# Side-chain swaps in a minibinder against a Tenacibaculum TonB-domain protein

The target is a TonB C-terminal domain-containing protein from Tenacibaculum.

Target sequence: MKKTFLFLFMAFITTGIISQEKNDDKENNIKTINFVDGNSEDVPFTLIDKVPVFPGCEKYETNSKKKYCLNQMMLQHIAKNFNINIADGLKTLSPGRKKIYLEFKIGKNGHVEDISAKAPHEKLKEEAIRVAKLLPVMIPGSHKNKNVRVGYTLPIAFNVE

Starting binder sequence: MEEIMELVDEFEDFYEEQVRKHGPVTFEGIDAVVDAFMERVRRRRRGRPLSRFEEALLEHLAFQTAKERVRLAQQ

Here is the predicted structure of the unmutated complex.
């Protein structure tokens, strides 16, 4: 019940005036500034009428469950096909959690295209790209009754011991 | 499915809270927001942790949610 009053008269930590940030600006590099996954110019999943349907997800009737299923199947595809043992042989990887960002488009015909990856080692990048090439044809996403190309970013996380 | 979807709903609330407190999230900031949420979930569930696959799936779904929110905010 007795409280100790601490007179911590702290000056104002001015956290710096402001956070501003910068995106690099328009004059330098306007093409990549506007997209989360780096190169997607397509309709976001939240806005499209029908998300792409991964094989096996047809059984779900709502867009929300199809989207959940798509994301789960993408993760299972990585678990099934990505050879994580490649990381064990790479001497330049420090211990700790690592991430690979695999990026691609699901085209208007449902085929995966425009595959790229950002990884902490070239061998891991090559493996991520190989695994993306194994992705099955999907039912394409559509918006207003037209098939649309949809960008997808697939993080692959793992620990290096 | 239901438990993980509830956690994704919690992530959506967490994400909005981060934007209100710290301003818009950038693409480069997505991982930090997701990591902070995953740490909150881990601390709350020390007595009943998610399996490794459940954790990976939740992290993946949170990432996808954040990516979509960042993209929408840029429009």
């Amino acid at each position: 019940m007795k409280k100790t009053f601490l007179f911590l008269f702290m000056a104002f930590i001015t956290t710096g005036i402001i956070s501003q940030e910068k995106n690099d600006d328009k004059e330098n590099n306007i093409k990549t500034i506007n997209f989360v996954d780096g190169n997607s110019e397509d309709v976001p999943f939240t806005l499209i009428d029908k998300v792409p349907v991964f094989p096996g997800c047809e059984k779900y009737e709502t867009n929300s469950k199809k989207k959940y299923c798509l994301n789960q199947m993408m993760l299972q595809h990585i678990a099934k096909n990505f050879n994580i043992n490649i990381a064990d042989g790479l001497k330049t990887l420090s211990p700790g959690r690592k991430k690979i960002y695999l990026e691609f488009k699901i085209g208007k015909n449902g085929h995966v295209e425009d595959i790229s990856a950002k990884a902490p080692h070239e061998k891991l990048k090559e493996e991520a790209i190989r695994v993306a090439k194994l992705l099955p044809v999907m039912i394409p996403g559509s918006h207003k009754n037209k098939n649309v190309r949809v960008g997808y970013t697939l993080p692959i996380a793992f620990n290096v011991e | 499915m239901e438990e993980i979807m509830e956690l994704v709903d919690e992530f959506e609330d967490f994400y909005e809270e981060q934007v209100r407190k710290h301003g818009p999230v950038t693409f480069e900031g997505i991982d930090a927001v997701v990591d902070a949420f995953m740490e909150r979930v881990r601390r709350r569930r020390r007595g009943r942790p998610l399996s490794r696959f459940e954790e990976a799936l939740l992290e993946h779904l949170a990432f996808q949610t954040a990516k979509e929110r960042v993209r929408l905010a840029q429009q």

Nothing here is measured experimentally; all structures and binding effects are computational predictions.

## Helix 3 and the N-terminal contacts

With L57I/R71S, the binder in round 1 is predicted to hold the target less firmly than the starting design does. I57 keeps leucine's contacts with target Y68, Q72 and L75, but S71 loses arginine's packing against target F35 and P44 and its hydrogen bond to the target D42 backbone. Either that loss or isoleucine's different branching could be responsible.

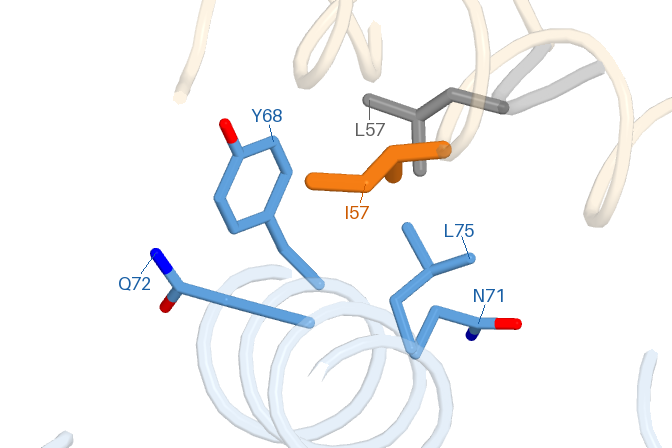
L57I beside target Y68, N71, Q72 and L75, with the old side chain gray, the new one orange and target residues blue. In every panel, a dashed line is a polar contact in that particular model; some don't hold up in repeat predictions, and the text doesn't count them.

For predicted binding, E59K/H60V in round 2 is beneficial, and this design becomes the current lead. V60 gives up histidine's hydrogen bond to target Y152, keeps target N71 and L154, and adds target L75. K59 replaces a salt bridge to target R97 with a close pair of positive charges. A better nonpolar fit between the two target leucines may outweigh that repulsion.

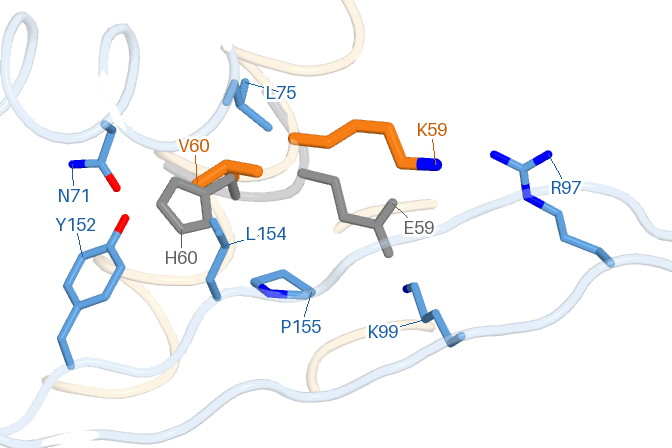
H60V and E59K with target N71, L75, R97, Y152 and L154.

The thing to know about round 3, F53L/E68Q, is that it greatly weakens the modelled interaction. F53 lies against target Q72, L75 and Q76, whereas the smaller L53 finds no lasting contact. Q68 preserves glutamate's contacts with target P44, F45 and T46, so the missing ring is the likelier cause, although the lost charge may matter too.

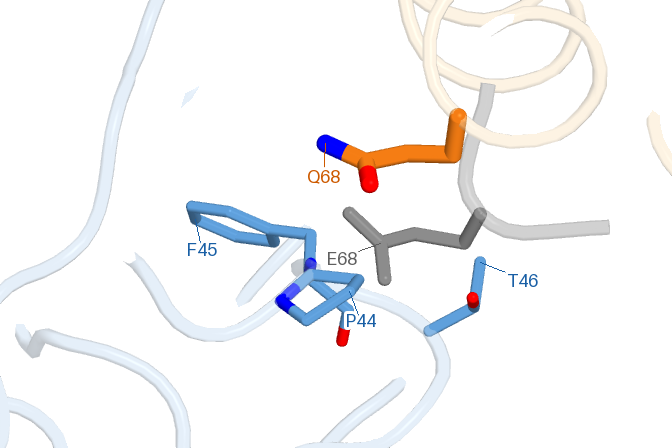
E68Q beside target P44, F45 and T46.

With F53S/L57F in round 4, the binder is expected to hold the target far less firmly. Both original residues rest on the target helix bearing Q72 and L75, and the variant cannot be placed reliably. Serine removes a broad nonpolar surface, and a ring one turn along apparently cannot replace it.

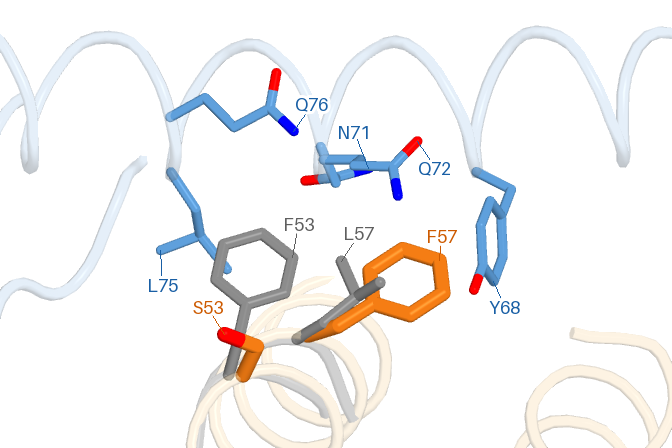
L57F and F53S laid onto the lead's pose, with target Y68, N71, Q72, L75 and Q76.

For computed binding, M5L/R71A in round 5 is about neutral, so the current lead stays. L5 keeps target Y68 but loses target S64 and K65, while A71 gives up target D42 and P44. These contacts seem dispensable, which points toward L57I as the liability in round 1.

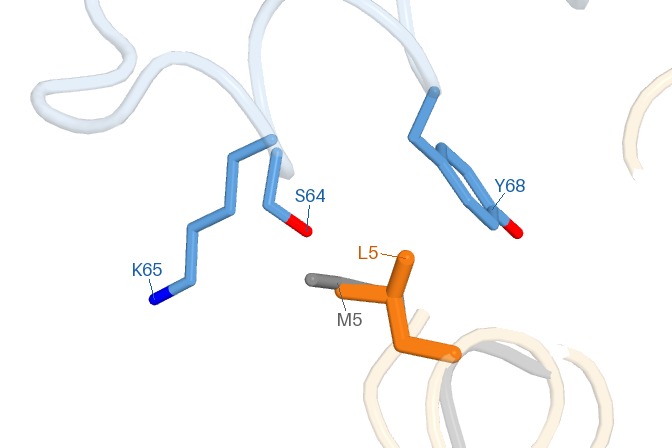
M5L near target S64, K65 and Y68, with the old binder laid onto the new pose.

## Helix 3 and its neighbors on helix 2

In round 6, K59E/V70I strengthens the predicted interaction, and both swaps are carried forward. E59 restores the salt bridge to target R97, while residue 70 has no persistent target contact as valine or isoleucine. The binder also shifts, and its Q64 gains a hydrogen bond to target N71. Matching the charge is a plausible explanation, though the swaps are not separated.

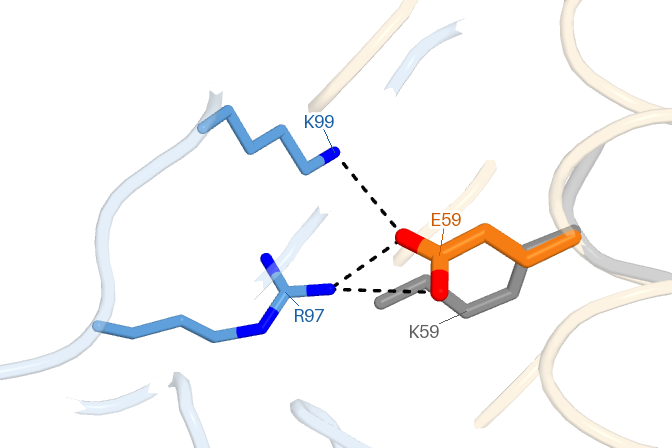
K59E near target R97 and K99, with the old binder laid onto the new pose.

With R52V/L57Q in round 7, the modelled binder holds the target less firmly. V52 loses arginine's contact with target F7. Q57 still meets target Y68, N71, Q72 and L75, but a polar amide probably suits the aromatic and aliphatic parts of that patch less well than leucine does.

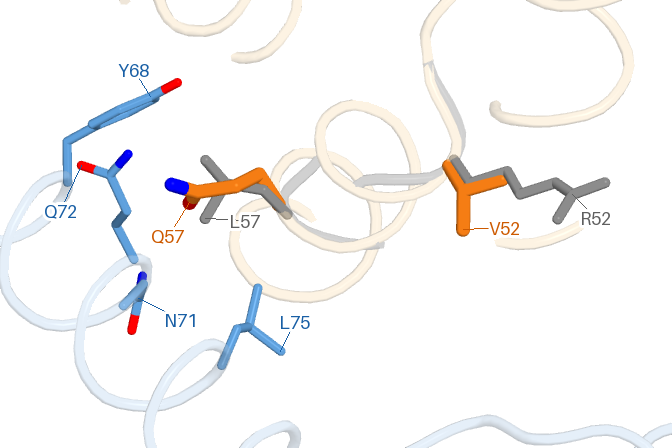
L57Q and R52V with target Y68, N71, Q72 and L75, the old binder overlaid on the new pose.

For predicted binding, R42Y/L57K in round 8 is strongly detrimental, and no reliable bound arrangement emerges. Binder R42 has no regular target contact in the current lead, whereas L57 sits against target Y68 and L75. The cost of burying lysine's charge there is a reasonable suspect.

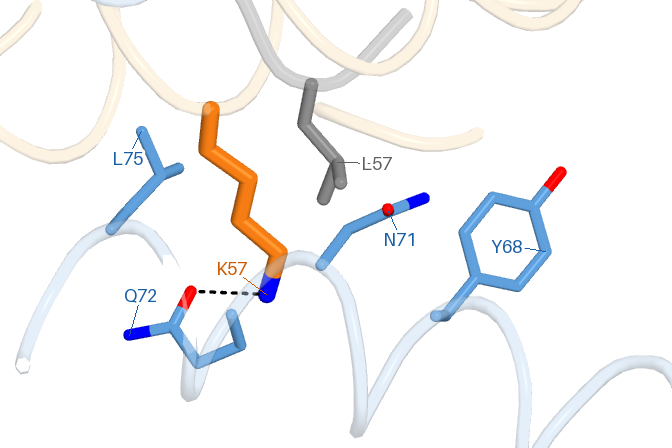
L57K with target Y68, N71, Q72 and L75.

Round 9, M38A/V60Y, greatly weakens the computed interaction and again leaves the binder's placement uncertain. Binder M38 makes no sustained target contact, but V60 fits among target N71, L75, L154 and P155. Tyrosine may be too large for that space, and M38A could also disturb the binder's own packing.

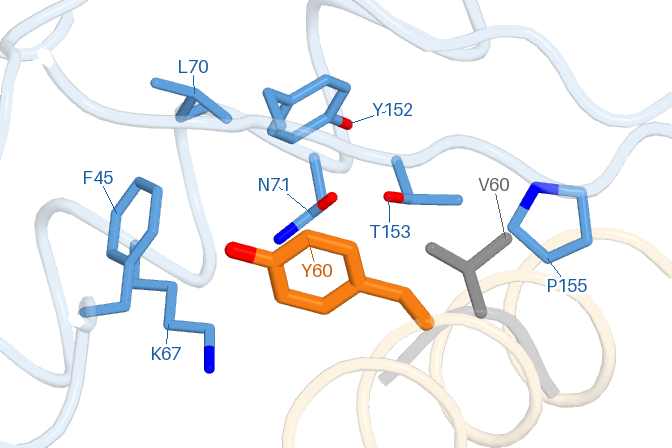
V60Y laid onto the lead's pose, near target F45, N71, Y152, T153 and P155.

## Contacts with the target's strands and P44 loop

With F63D/R71E in round 10, the binder is predicted to hold the target far less firmly. F63 covers target Y101 and P155, and D63 loses both, as might be expected when a short carboxylate replaces a nonpolar ring. Residue 71 only brushes the target before and after, making position 63 the more likely source.

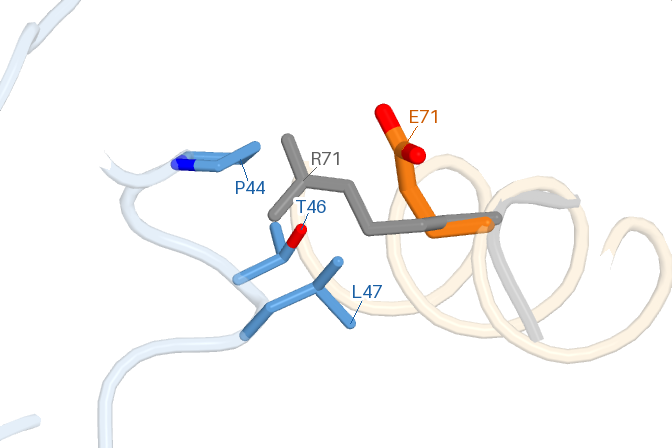
R71E near target P44, T46 and L47, with the old binder laid onto the new pose.

For modelled binding, E55K/E68P in round 11 is highly detrimental. K55 loses glutamate's contact with target M10, and P68 no longer reaches target P44. Proline also lacks the backbone hydrogen needed for helical bonding, so it may distort helix 3.

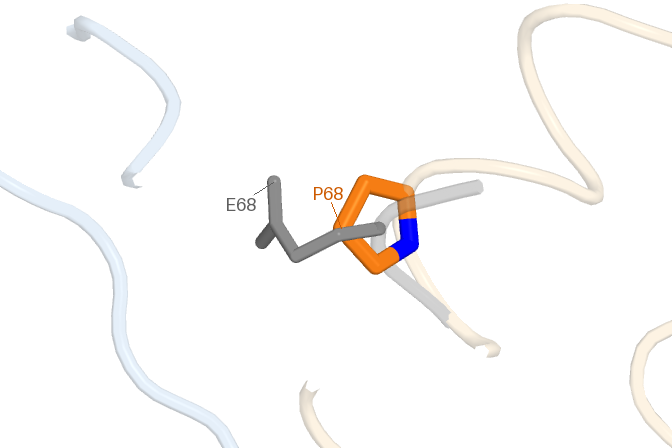
E68P with the old binder laid onto the new pose and no target residue close enough to draw.

## Helix 2 and the middle of helix 3

The point about F27Y/L61M in round 12 is that it strengthens the predicted interaction, making this design the current lead. Neither ring at position 27 engages the target steadily, and M61 meets target Y68 and N71 as leucine does. In the shifted pose, binder F63 and K67 regain target T153, and Q64 hydrogen-bonds to target Y152. Flexible methionine may let the helix settle against the target strand.

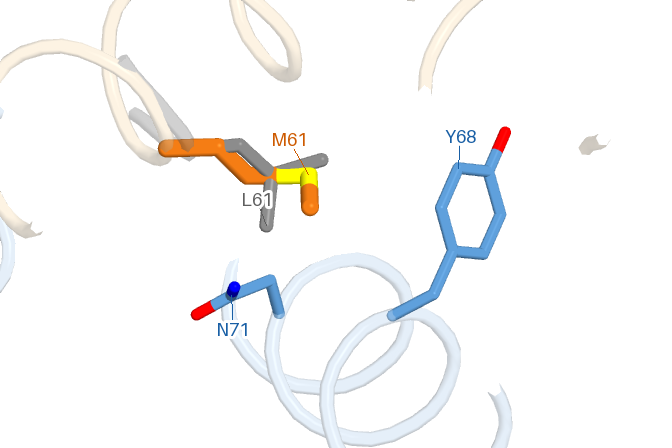
L61M against target Y68 and N71.

With E28D/F63Y in round 13, the binder is expected to hold the target about as firmly, and neither swap is kept. Residue 28 stays out of regular contact. Y63 covers target Y101, T153 and P155 just as phenylalanine does, suggesting that the ring matters and the hydroxyl adds little.

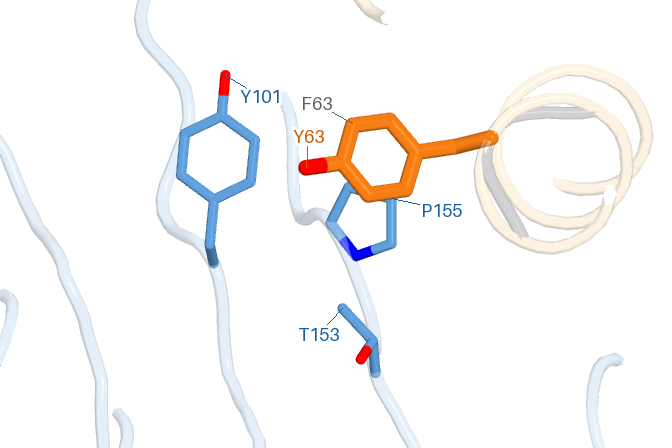
F63Y against target Y101, T153 and P155, with the old binder laid onto the new pose.

For computed binding, Y27F/A56L in round 14 is roughly neutral, leaving the current lead unchanged. Residue 27 still has no stable partner, and L56 only grazes target L75, as alanine does, plus target A157. Binder E59 loses a salt bridge to target K99 without evident cost. The tolerated reversal at position 27 suggests that L61M matters more in round 12.

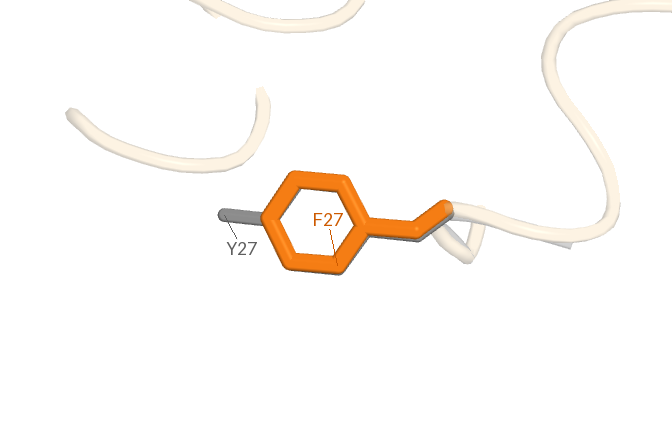
Y27F with the old binder laid onto the new pose and no target residue within drawing range.

Round 15, Y27V/K67H, leaves the predicted interaction about where it is and is not carried forward. V27, like tyrosine, makes no lasting contact. H67 still rests on target T153 but loses lysine's hydrogen bond to it and the salt bridge to target E103, so those polar links appear to contribute little overall.

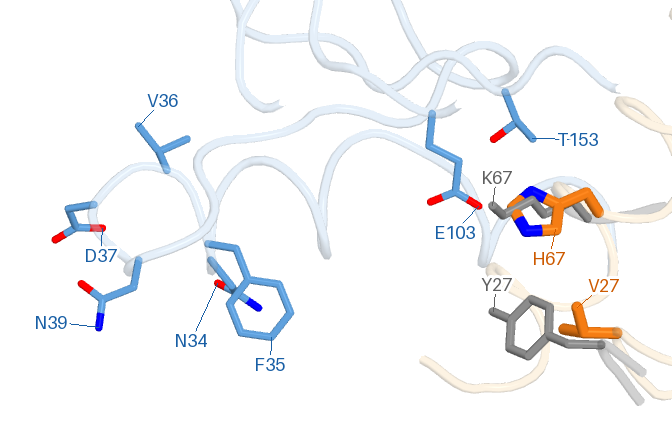
K67H and Y27V with target residues including F35, D37, E103 and T153.

## The surface around target Y101, Y152 and T153

With V60Y/K67M in round 16, the modelled binder holds the target far less firmly. Y60 keeps valine's partners, reaches target N71, and hydrogen-bonds to target Y152 and the T153 backbone. However, binder Q64 loses its bonds to target N71 and Y152, and M67 gives up lysine's polar links and scarcely reaches target T153. The bulky ring may gain its contacts at its neighbors' expense, consistent with round 9.

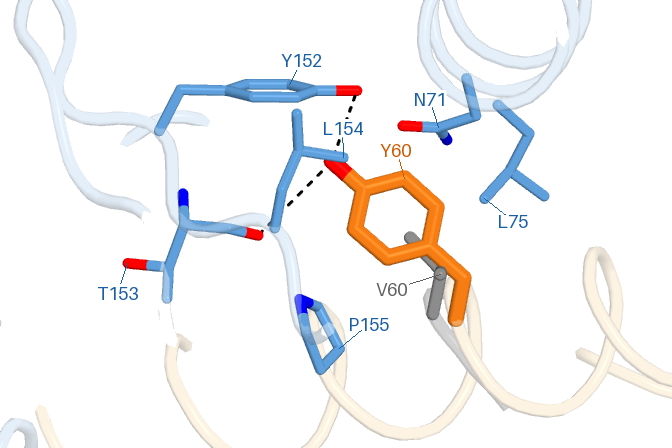
V60Y among target N71, L75, Y152, T153, L154 and P155.

For predicted binding, D31P/E68H in round 17 is strongly detrimental. P31 still touches target Y101 but loses aspartate's hydrogen bond to it and the salt bridge to target K99, and it may strain helix 2. H68 trades target P44 and the F45 backbone bond for a hydrogen bond to target T46 and contact with L47. Either swap could explain the drop.

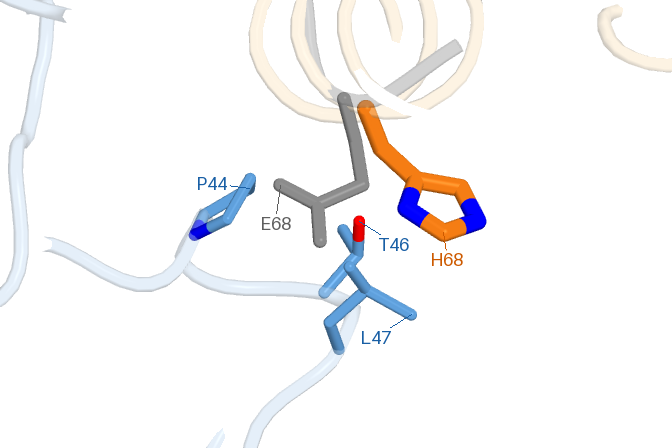
E68H near target P44, T46 and L47, with the old binder laid onto the new pose.

In round 18, L57Y/Q64H greatly weakens the computed interaction, and the binder adopts a different pose. Y57 keeps target Y68 and N71 but loses L75. H64 retains the bond to the target T153 backbone but not those to target N71 and Y152. A rigid imidazole probably cannot bridge these partners as glutamine does, and tyrosine may be too bulky at position 57.

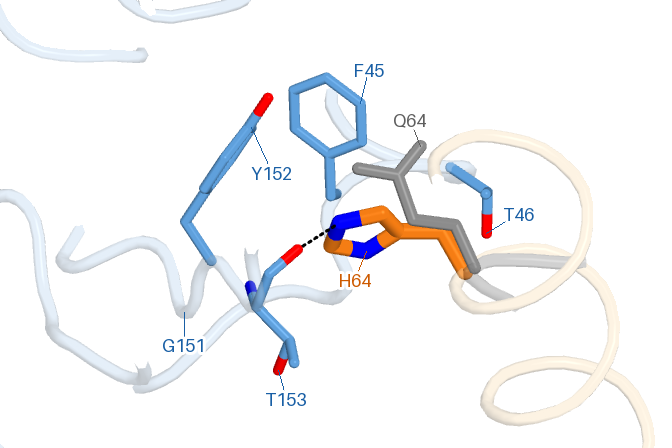
Q64H near target F45, Y152 and T153, with the old binder laid onto the new pose.

## The whole interface

The best design is the lead from round 12, which differs from the start by F27Y/H60V/L61M/V70I. Its predicted binding is far better than that of the starting design, and its interface is modelled with confidence.

Final binder sequence: MEEIMELVDEFEDFYEEQVRKHGPVTYEGIDAVVDAFMERVRRRRRGRPLSRFEEALLEVMAFQTAKERIRLAQQ

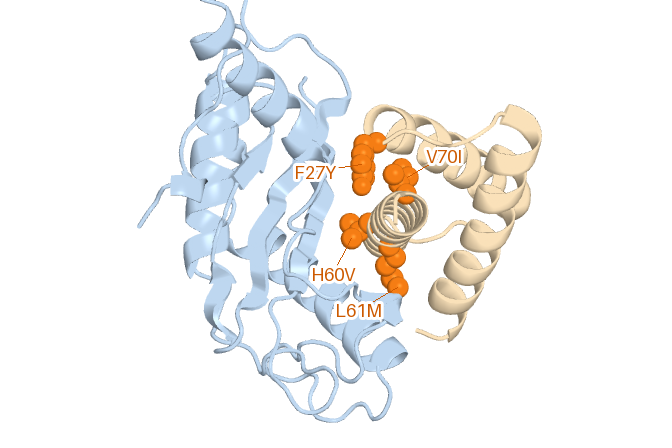
The final complex, with the target pale blue, the binder pale orange and side chains that differ from the start as orange spheres.

Because swaps come in pairs, preferences at single positions are inferences. The predictions favor a nonpolar face on helix 3: F53, L57 and probably M61 against the target helix from Y68 to Q76, compact V60 between target L75 and L154, and phenylalanine or tyrosine at position 63 over target Y101 and P155.

Around that face, they favor acidic D31 and E59 opposite target K99 and R97, Q64 bridging target N71, Y152 and T153, and E68 at the target F45 backbone. Binder positions 5, 27, 28, 56, 67 and 71 tolerate at least some change.

The predictions disfavor designs that shrink F53, replace L57 with a β-branched, polar, charged or aromatic residue, put tyrosine at position 60 or aspartate at 63, replace Q64 or E68, or place proline in a helix at the interface.